Target, the electron transport protein SCO1/SenC from Roseobacteraceae: MAAVSVAAIVGFVLPKYQAGRSVSEAEGGFRPAFELTDHTGSVRTSTEFEGRWKLVFFGFTNCPDICPTGLSTISEAMDGLGSKAEDVQPLFITVDPARDTPETVADYLEYFHPSVIGLTGNETQISAASKAFKVFYQRQEDPNAPDGYTMGHSSAILLFRPDGYFERTFAFDASSDEILLDLEQRL

Starting design, a 65-residue minibinder with three helices: QLDYTIEELRDMLEFNFEGFLKEEGITIDFDEISEDDLKELYKAMNKDSKKAQELLEKIAERKKQ

Here is the predicted structure of the unmutated complex.
Amino acid sequence: MAAVSVAAIVGFVLPKYQAGRSVSEAEGGFRPAFELTDHTGSVRTSTEFEGRWKLVFFGFTNCPDICPTGLSTISEAMDGLGSKAEDVQPLFITVDPARDTPETVADYLEYFHPSVIGLTGNETQISAASKAFKVFYQRQEDPNAPDGYTMGHSSAILLFRPDGYFERTFAFDASSDEILLDLEQRL
Amino acid sequence: QLDYTIEELRDMLEFNFEGFLKEEGITIDFDEISEDDLKELYKAMNKDSKKAQELLEKIAERKKQ
């Protein structure tokens, strides 16, 4: 009786406990975890943004075209949401932490929708975040670029659910109307 | 030069093209894309996202033939 009872008790506890963890892993999506420094200098973790949809864009402040275009597109979509914008958190994550200090990112973001939170960090933190988000980036030496280099990176706009799980990407050249209409169906 | 394993790159490229592929109605199996083509897509995406899309379209057309 004691041996059977112990095995039965362990069996009930272990499957339930592991099933809970396995259900989270078996949901088929991914849920990036990160710890970064925002444009005000505060440390922010991924769980602090749960409860809102996240529009995530990786770029850098010395990017001449695609990053300002992507952030303008996001800003126009946020403007189109009106009061529903409070349910969406745009995040700009730098791939160039050596130049993109919190202060540099804060100055850059003044040109975009005021809800955008900029995230930077050290090299290790940015590398870990980019890998968690499945975004790649690469330093590219260029004697004609500011400071002798630029950054290549993937440019999709990423959408994550309030629980942190991945929903979809938008192509880098998606219109603000495409993003707005998609978000309105979810909000 | 390449900061990712080929398998990481395959997963990341498939992920980063998801919205484009759905919008354009392109069906492609990333497991069937050669290592050389994956490296070319990676290089293109780091340089010019539009050219990366064009290259993926060419790869998909070759698979149809």
């Amino acid at each position: 009786m004691a041996a059977v009872s112990v095995a039965a008790i362990v069996g009930f506890v272990l499957p339930k406990y592991q099933a809970g963890r396995s259900v989270s892993e078996a949901e088929g999506g991914f849920r990036p975890a990160f710890e970064l420094t925002d444009h005000t200098g505060s440390v922010r973790t991924s769980t602090e943004f749960e409860g809102r949809w996240k529009l995530v864009f990786f770029g850098f402040t010395n990017c001449p075209d695609i990053c300002p275009t992507g952030l303008s597109t996001i800003s126009e979509a946020m403007d189109g949401l009106g009061s529903k914008a409070e349910d969406v958190q745009p995040l700009f994550i730098t791939v160039d932490p050596a130049r993109d200090t919190p202060e540099t990112v804060a100055d850059y973001l003044e040109y975009f929708h005021p809800s955008v939170i900029g995230l930077t960090g050290n090299e290790t933190q940015i590398s870990a975040a980019s890998k968690a988000f499945k975004v790649f980036y690469q330093r590219q030496e260029d004697p004609n670029a500011p400071d002798g280099y630029t950054m290549g990176h993937s440019s999709a706009i990423l959408l994550f659910r309030p629980d942190g799980y991945f929903e979809r990407t938008f192509a880098f050249d998606a219109s603000s109307d495409e993003i707005l209409l998609d978000l309105e169906q979810r909000l | 030069q390449l900061d990712y394993t080929i398998e990481e790159l395959r997963d990341m490229l498939e992920f980063n093209f998801e919205g484009f592929l759905k919008e354009e109605g392109i069906t492609i199996d990333f497991d069937e894309i050669s290592e050389d083509d994956l490296k070319e897509l990676y290089k293109a995406m780091n340089k010019d996202s539009k050219k990366a899309q064009e290259l993926l379209e060419k790869i998909a057309e070759r698979k149809k033939q």

The site is made largely of target loops and strands. Target F136 is surrounded by binder Y4, M12, L13, Y42, M45 and N46. The binder's first helix also reaches target K134 and T169, and its third rests against target F172. All structures and outcomes here are computed, and no effect on binding has been measured.

Swapping D11E, E18P and N46I into the starting design is predicted to give a weaker binder. The pose shifts, with E11 losing the salt bridge to target K134 and P18 the hydrogen bonds to target T169. In the second helix, I46 trades the asparagine's contacts for packing against target Q138. Proline may distort the first helix, but no swap is isolated. The start remains the running best.

For F20W with N46P, the predicted change in binding is a large decrease. The variant cannot be placed reliably on the target. Binder F20 only grazes target A171, whereas N46 hydrogen-bonds to target Q140 and H153. Proline removes that polar side chain and plausibly disturbs the second helix, though the bulkier tryptophan may contribute.

Wait to compare position 46 across variants before assigning it a role, since these swaps do not come alone.

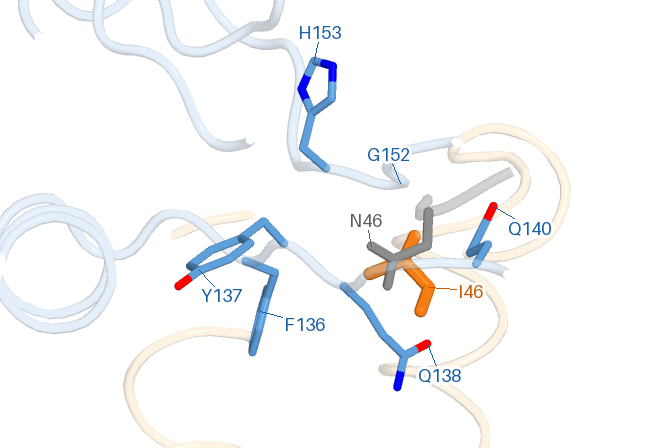
N46I from the first variant beside target F136, Q138, Q140 and H153, with the old side chain gray, the new one orange and target residues blue. Only one of the repeated predictions is pictured each time, with dashes for its possible hydrogen bonds; only those that persist from model to model count as bonds in the text.



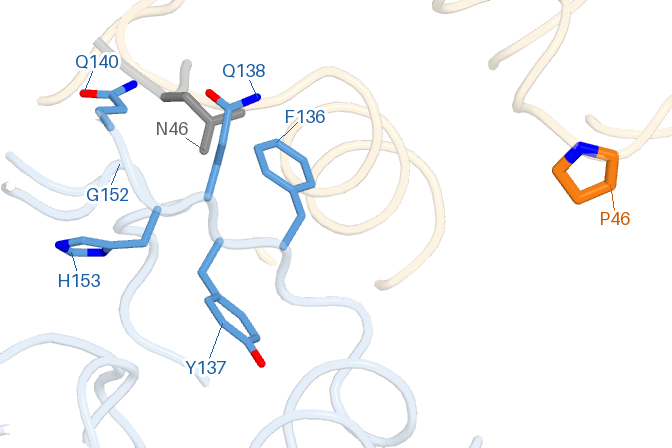
N46P laid onto the earlier pose, near target F136, Q140, G152 and H153.

When L13P and E18K are introduced into the running best, modeled binding is greatly weakened. No dependable pose emerges. In the starting design, L13 lies against target F136 and E18 hydrogen-bonds to target T169. Proline lacks the backbone NH that a helix needs, so it may bend the segment carrying these contacts, while lysine brings positive charge near target R168.

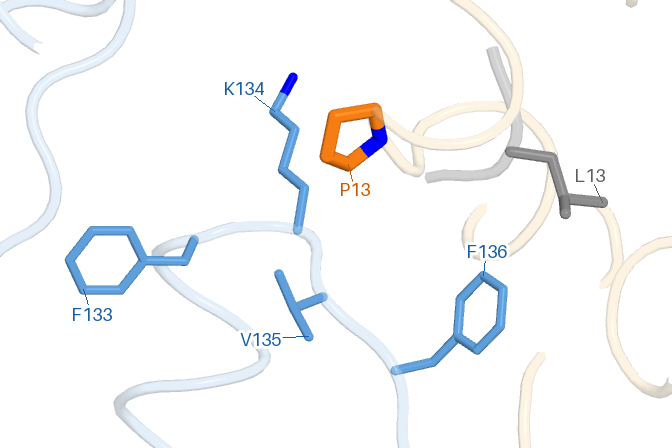
L13P laid onto the earlier pose, beside target K134, V135 and F136.

Swapping in Y4F, S49D and K50E is expected to leave a much weaker binder, whose placement is uncertain. Before the swaps, loop residue Y4 touches target F136, while S49 and K50 in the third helix lean on target F172 and the serine hydrogen-bonds to target S155. New carboxylates may be unwelcome beside that aromatic ring and the acidic target D173.

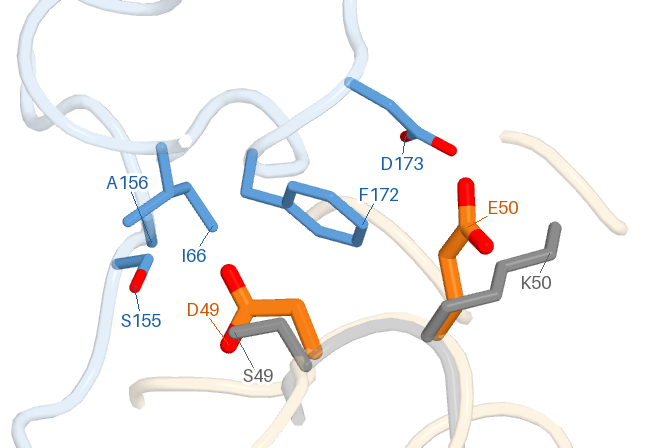
S49D and K50E laid onto the earlier pose, near target S155, F172 and D173.

For L13A with F20D, predicted binding decreases. Alanine only brushes target F136, where leucine fits against the ring, and D20 loses the phenylalanine's faint contact with target A171. The binder shifts, gaining contacts with target K131 but losing the hydrogen bonds from E18 to target T169. Stripping hydrophobic bulk from the first helix probably loosens its seating.

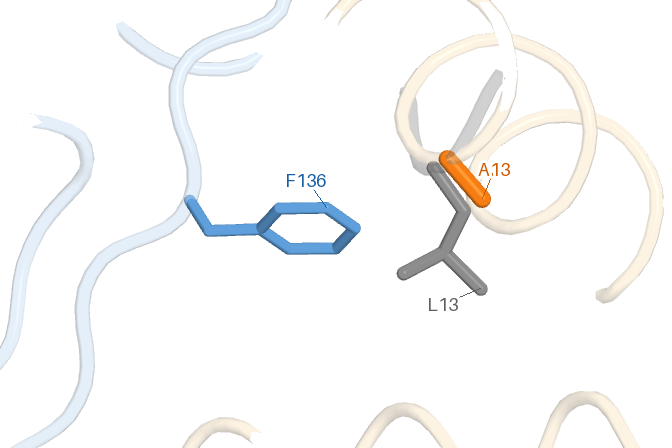
L13A beside target F136, with the old binder laid onto the new pose.

When E18Q and E23R enter the first helix, modeled binding is greatly improved. Q18 keeps the hydrogen bonds to target T169 and adds packing against target R168. Binder E23 sits near the like-charged target E178, whereas R23 forms a salt bridge with target D173. Turning repulsion into attraction is a likely reason, although the swaps share the credit. Both are carried forward in the new running best.

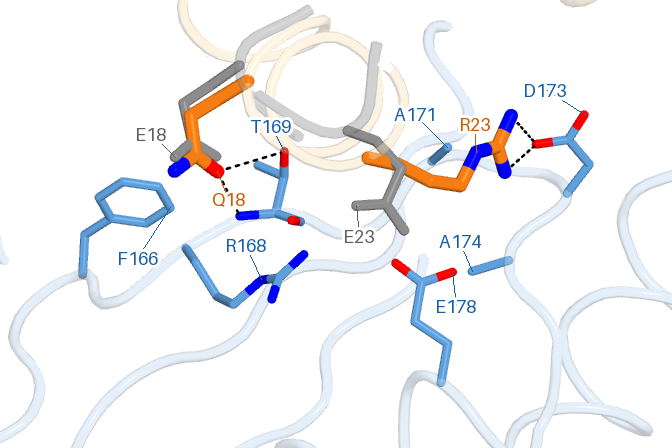
E18Q and E23R with target R168, T169, D173 and E178.

Swapping in E8P, M45V and K50N is predicted to make a far weaker binder. The variant has no trustworthy pose. In the running best, E8 skims target K131, M45 fits against target F136 and S154, and K50 lies on target F172. Proline, valine and asparagine all favor helices less than the residues they replace, so every helix may suffer.

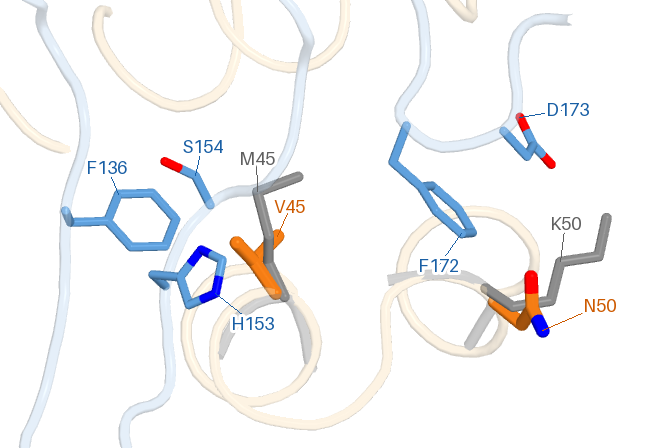
M45V and K50N laid onto the earlier pose, near target F136, S154 and F172.

For M12F, N16H and Q18N together, computed binding drops sharply, and the new contacts are uncertain. Binder M12 normally lies along target K134, V135 and F136, N16 hydrogen-bonds to target S154 and the K134 backbone, and Q18 bonds to target T169. Histidine and the shorter asparagine may miss the distances and angles these hydrogen bonds require.

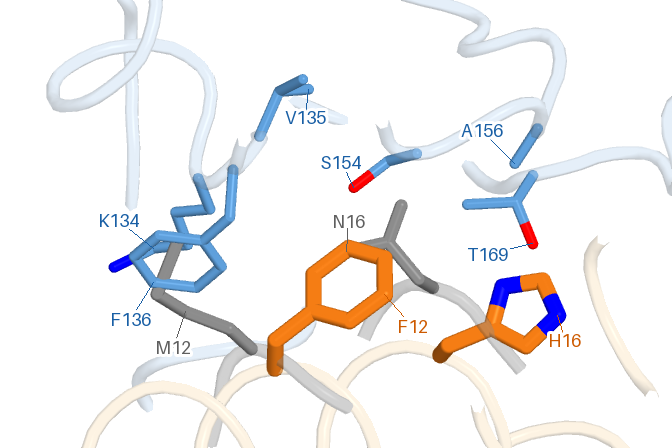
N16H and M12F with target K134, V135, F136 and S154.

When M12V and N46H are introduced, predicted binding is much weakened. V12 still touches target F136 but no longer reaches K134 or V135. H46 settles against target F136, Y137 and Q138, giving up the hydrogen bonds to Q140 and H153, and binder M45 leaves target S154. Valine may be too short, and histidine a poor fit near target H153.

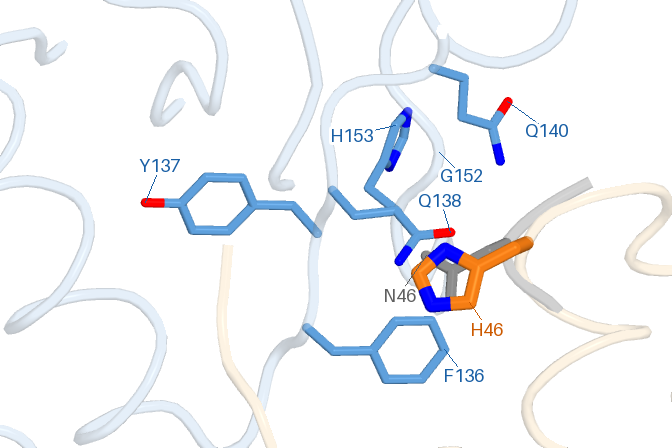
N46H among target F136, Y137, Q138, Q140 and H153.

Swapping in M12R and N46I is expected to give a stronger binder. The long arginine lies against target K131, K134 and F136 and hydrogen-bonds to the V135 backbone. I46 nestles against target Q138, G152 and H153, while binder S49 loses its bond to target S155. N46I also appears in the weaker first variant, so its companions evidently matter. Both swaps join the running best.

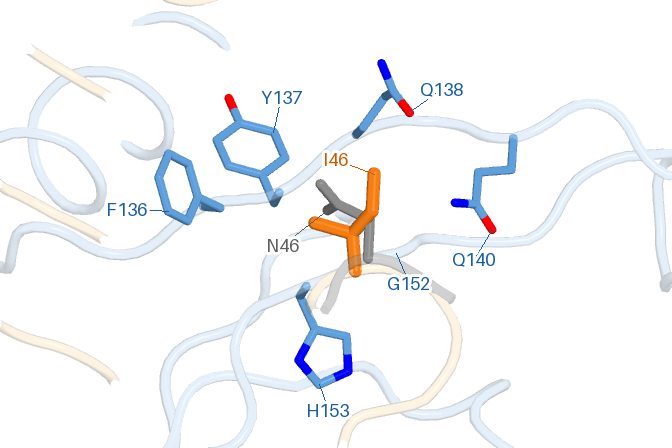
N46I with target F136, Q138, G152 and H153.

For D11E with F15Y, there is essentially no predicted change in binding. E11 preserves the packing and salt bridge with target K134. Y15 stays against target F30, K134 and F166, loses target L158, and meets target T169 through a backbone hydrogen bond in place of packing. These conservative swaps seem to trade evenly, and the running best stands.

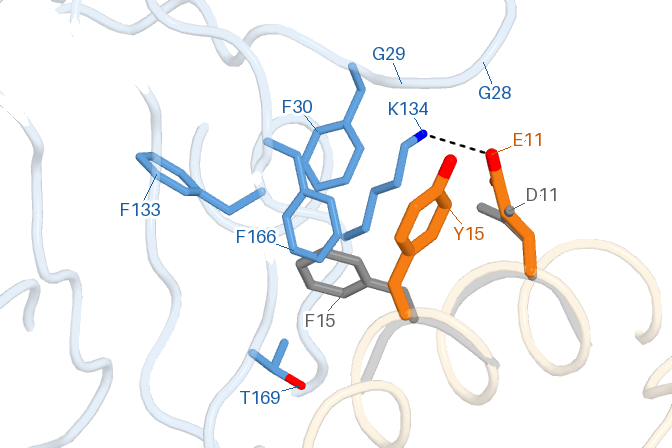
F15Y and D11E with target F30, K134, F166 and T169.

When D3G, R23L and I46L are introduced, modeled binding falls steeply. L23 cannot make the salt bridge to target D173, and L46 leaves target H153 while picking up F136 and Y137. In the binder's opening loop, G3 loses a glancing contact with target Q138, and Y4 loses a hydrogen bond that the running best makes to the target Y137 backbone. Lost charge pairing, altered branching and a looser loop could each contribute.

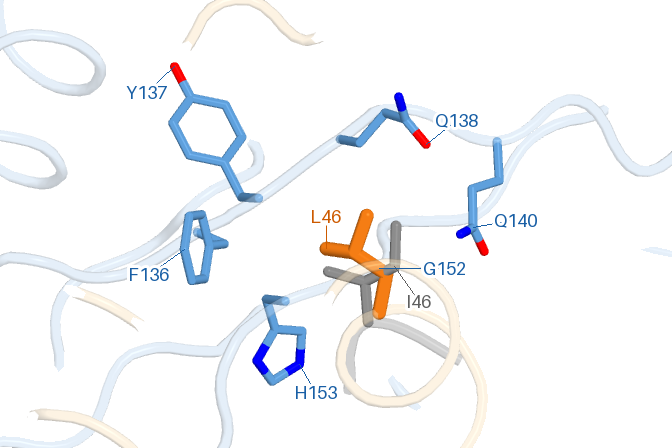
I46L among target F136, Y137, Q138, G152 and H153.

Swapping in Q18H, K22R and Y42K is predicted to leave a weaker binder. H18 keeps the hydrogen bond to the backbone of target T169 but not to its side chain. R22 stays near the positive target R168 and R186 and now presses against R168, which may add repulsion. K42 still touches target F136, but has no aromatic ring to offer it.

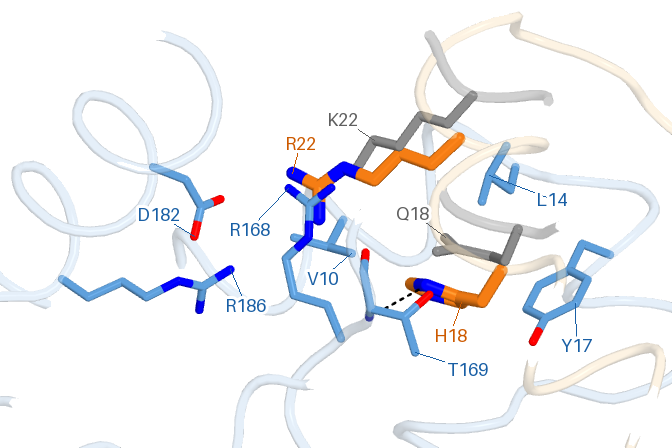
Q18H and K22R with target R168, T169, D182 and R186.

For F15Y with R23K, computed binding decreases. Y15 behaves as before and K23 still pairs with target D173, but binder Q53 loses its hydrogen bond to that aspartate, even as S49 regains target S155. Since F15Y is neutral alongside D11E, lysine is the likelier cause. Arginine's broad guanidinium group may suit this spot better.

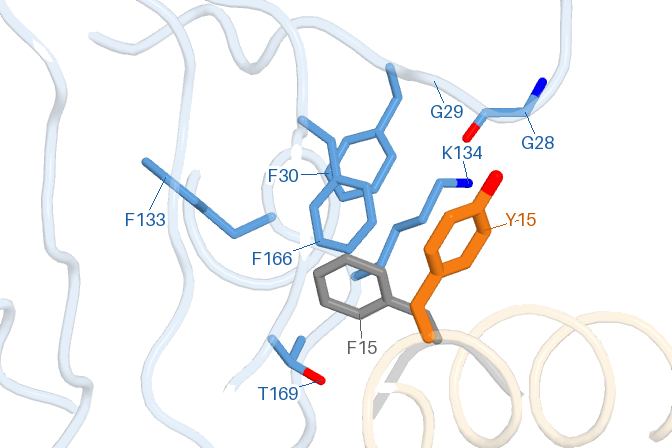
F15Y with target F30, K134, F166 and T169.

When Y4E, R12M and M45I are introduced, predicted binding is left essentially unchanged. E4 lets go of target F136 and Y137, M12 touches target K134 and F136 without the arginine's hydrogen bond, and I45 keeps the methionine's packing partners. The contacts do not explain why the losses cost so little. None of these swaps is kept.

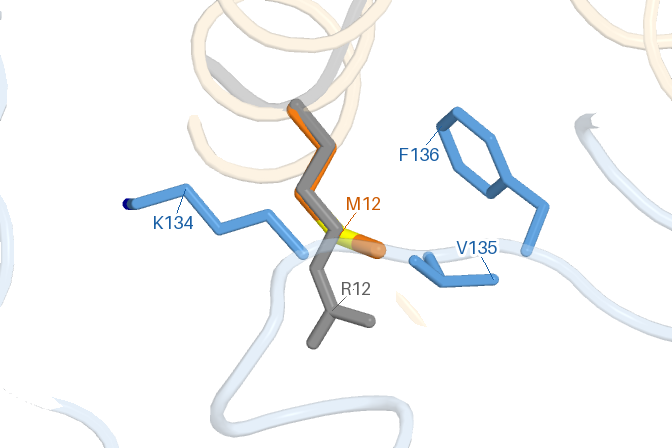
R12M beside target K134, V135 and F136, with the old binder laid onto the new pose.

Swapping in D11E, R12Y and F15Y is predicted to give a stronger binder. E11 and Y15 repeat their contacts from the neutral variant that has only those two swaps, so R12Y makes the difference in this setting. Y12 lies against target K134 and F136 but gives up target K131 and the hydrogen bond to V135. A rigid aromatic ring may fit better here, though the contacts alone do not show why. All three swaps are kept.

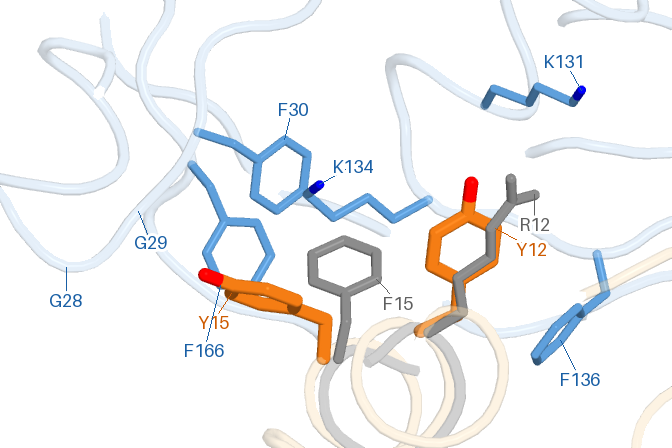
F15Y and R12Y with target F30, K131, K134, F136 and F166.

The overall best carries D11E, M12Y, F15Y, E18Q, E23R and N46I. Its interface is modeled with confidence, and it is predicted to bind far better than the start.

Best design: QLDYTIEELREYLEYNFQGFLKREGITIDFDEISEDDLKELYKAMIKDSKKAQELLEKIAERKKQ

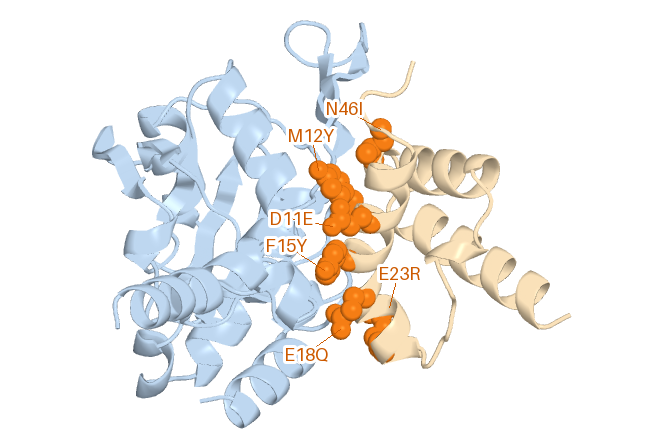
The whole complex, with the target pale blue, the binder pale orange and side chains that differ from the start as orange spheres.

The predictions favor a binder that wraps target F136 in hydrophobic and aromatic side chains, here L9, Y12, L13, Y42 and M45, with Y4 apparently more dispensable. Beside target K134, position 11 accepts either acidic residue and position 15 either phenylalanine or tyrosine. The amides N16 and Q18 suit the polar groups of target K134, S154 and T169. Arginine is preferred at 23, facing target D173, and isoleucine at 46 fits against target Q138, G152 and H153. Binder S49, K50 and Q53 cover target F172.

The predictions disfavor variants with proline in a helix, acidic residues near target F172 or E178, small side chains at 12 or 13, and histidine or leucine at 46. Because the swaps come in groups, these are tendencies rather than verdicts on single residues.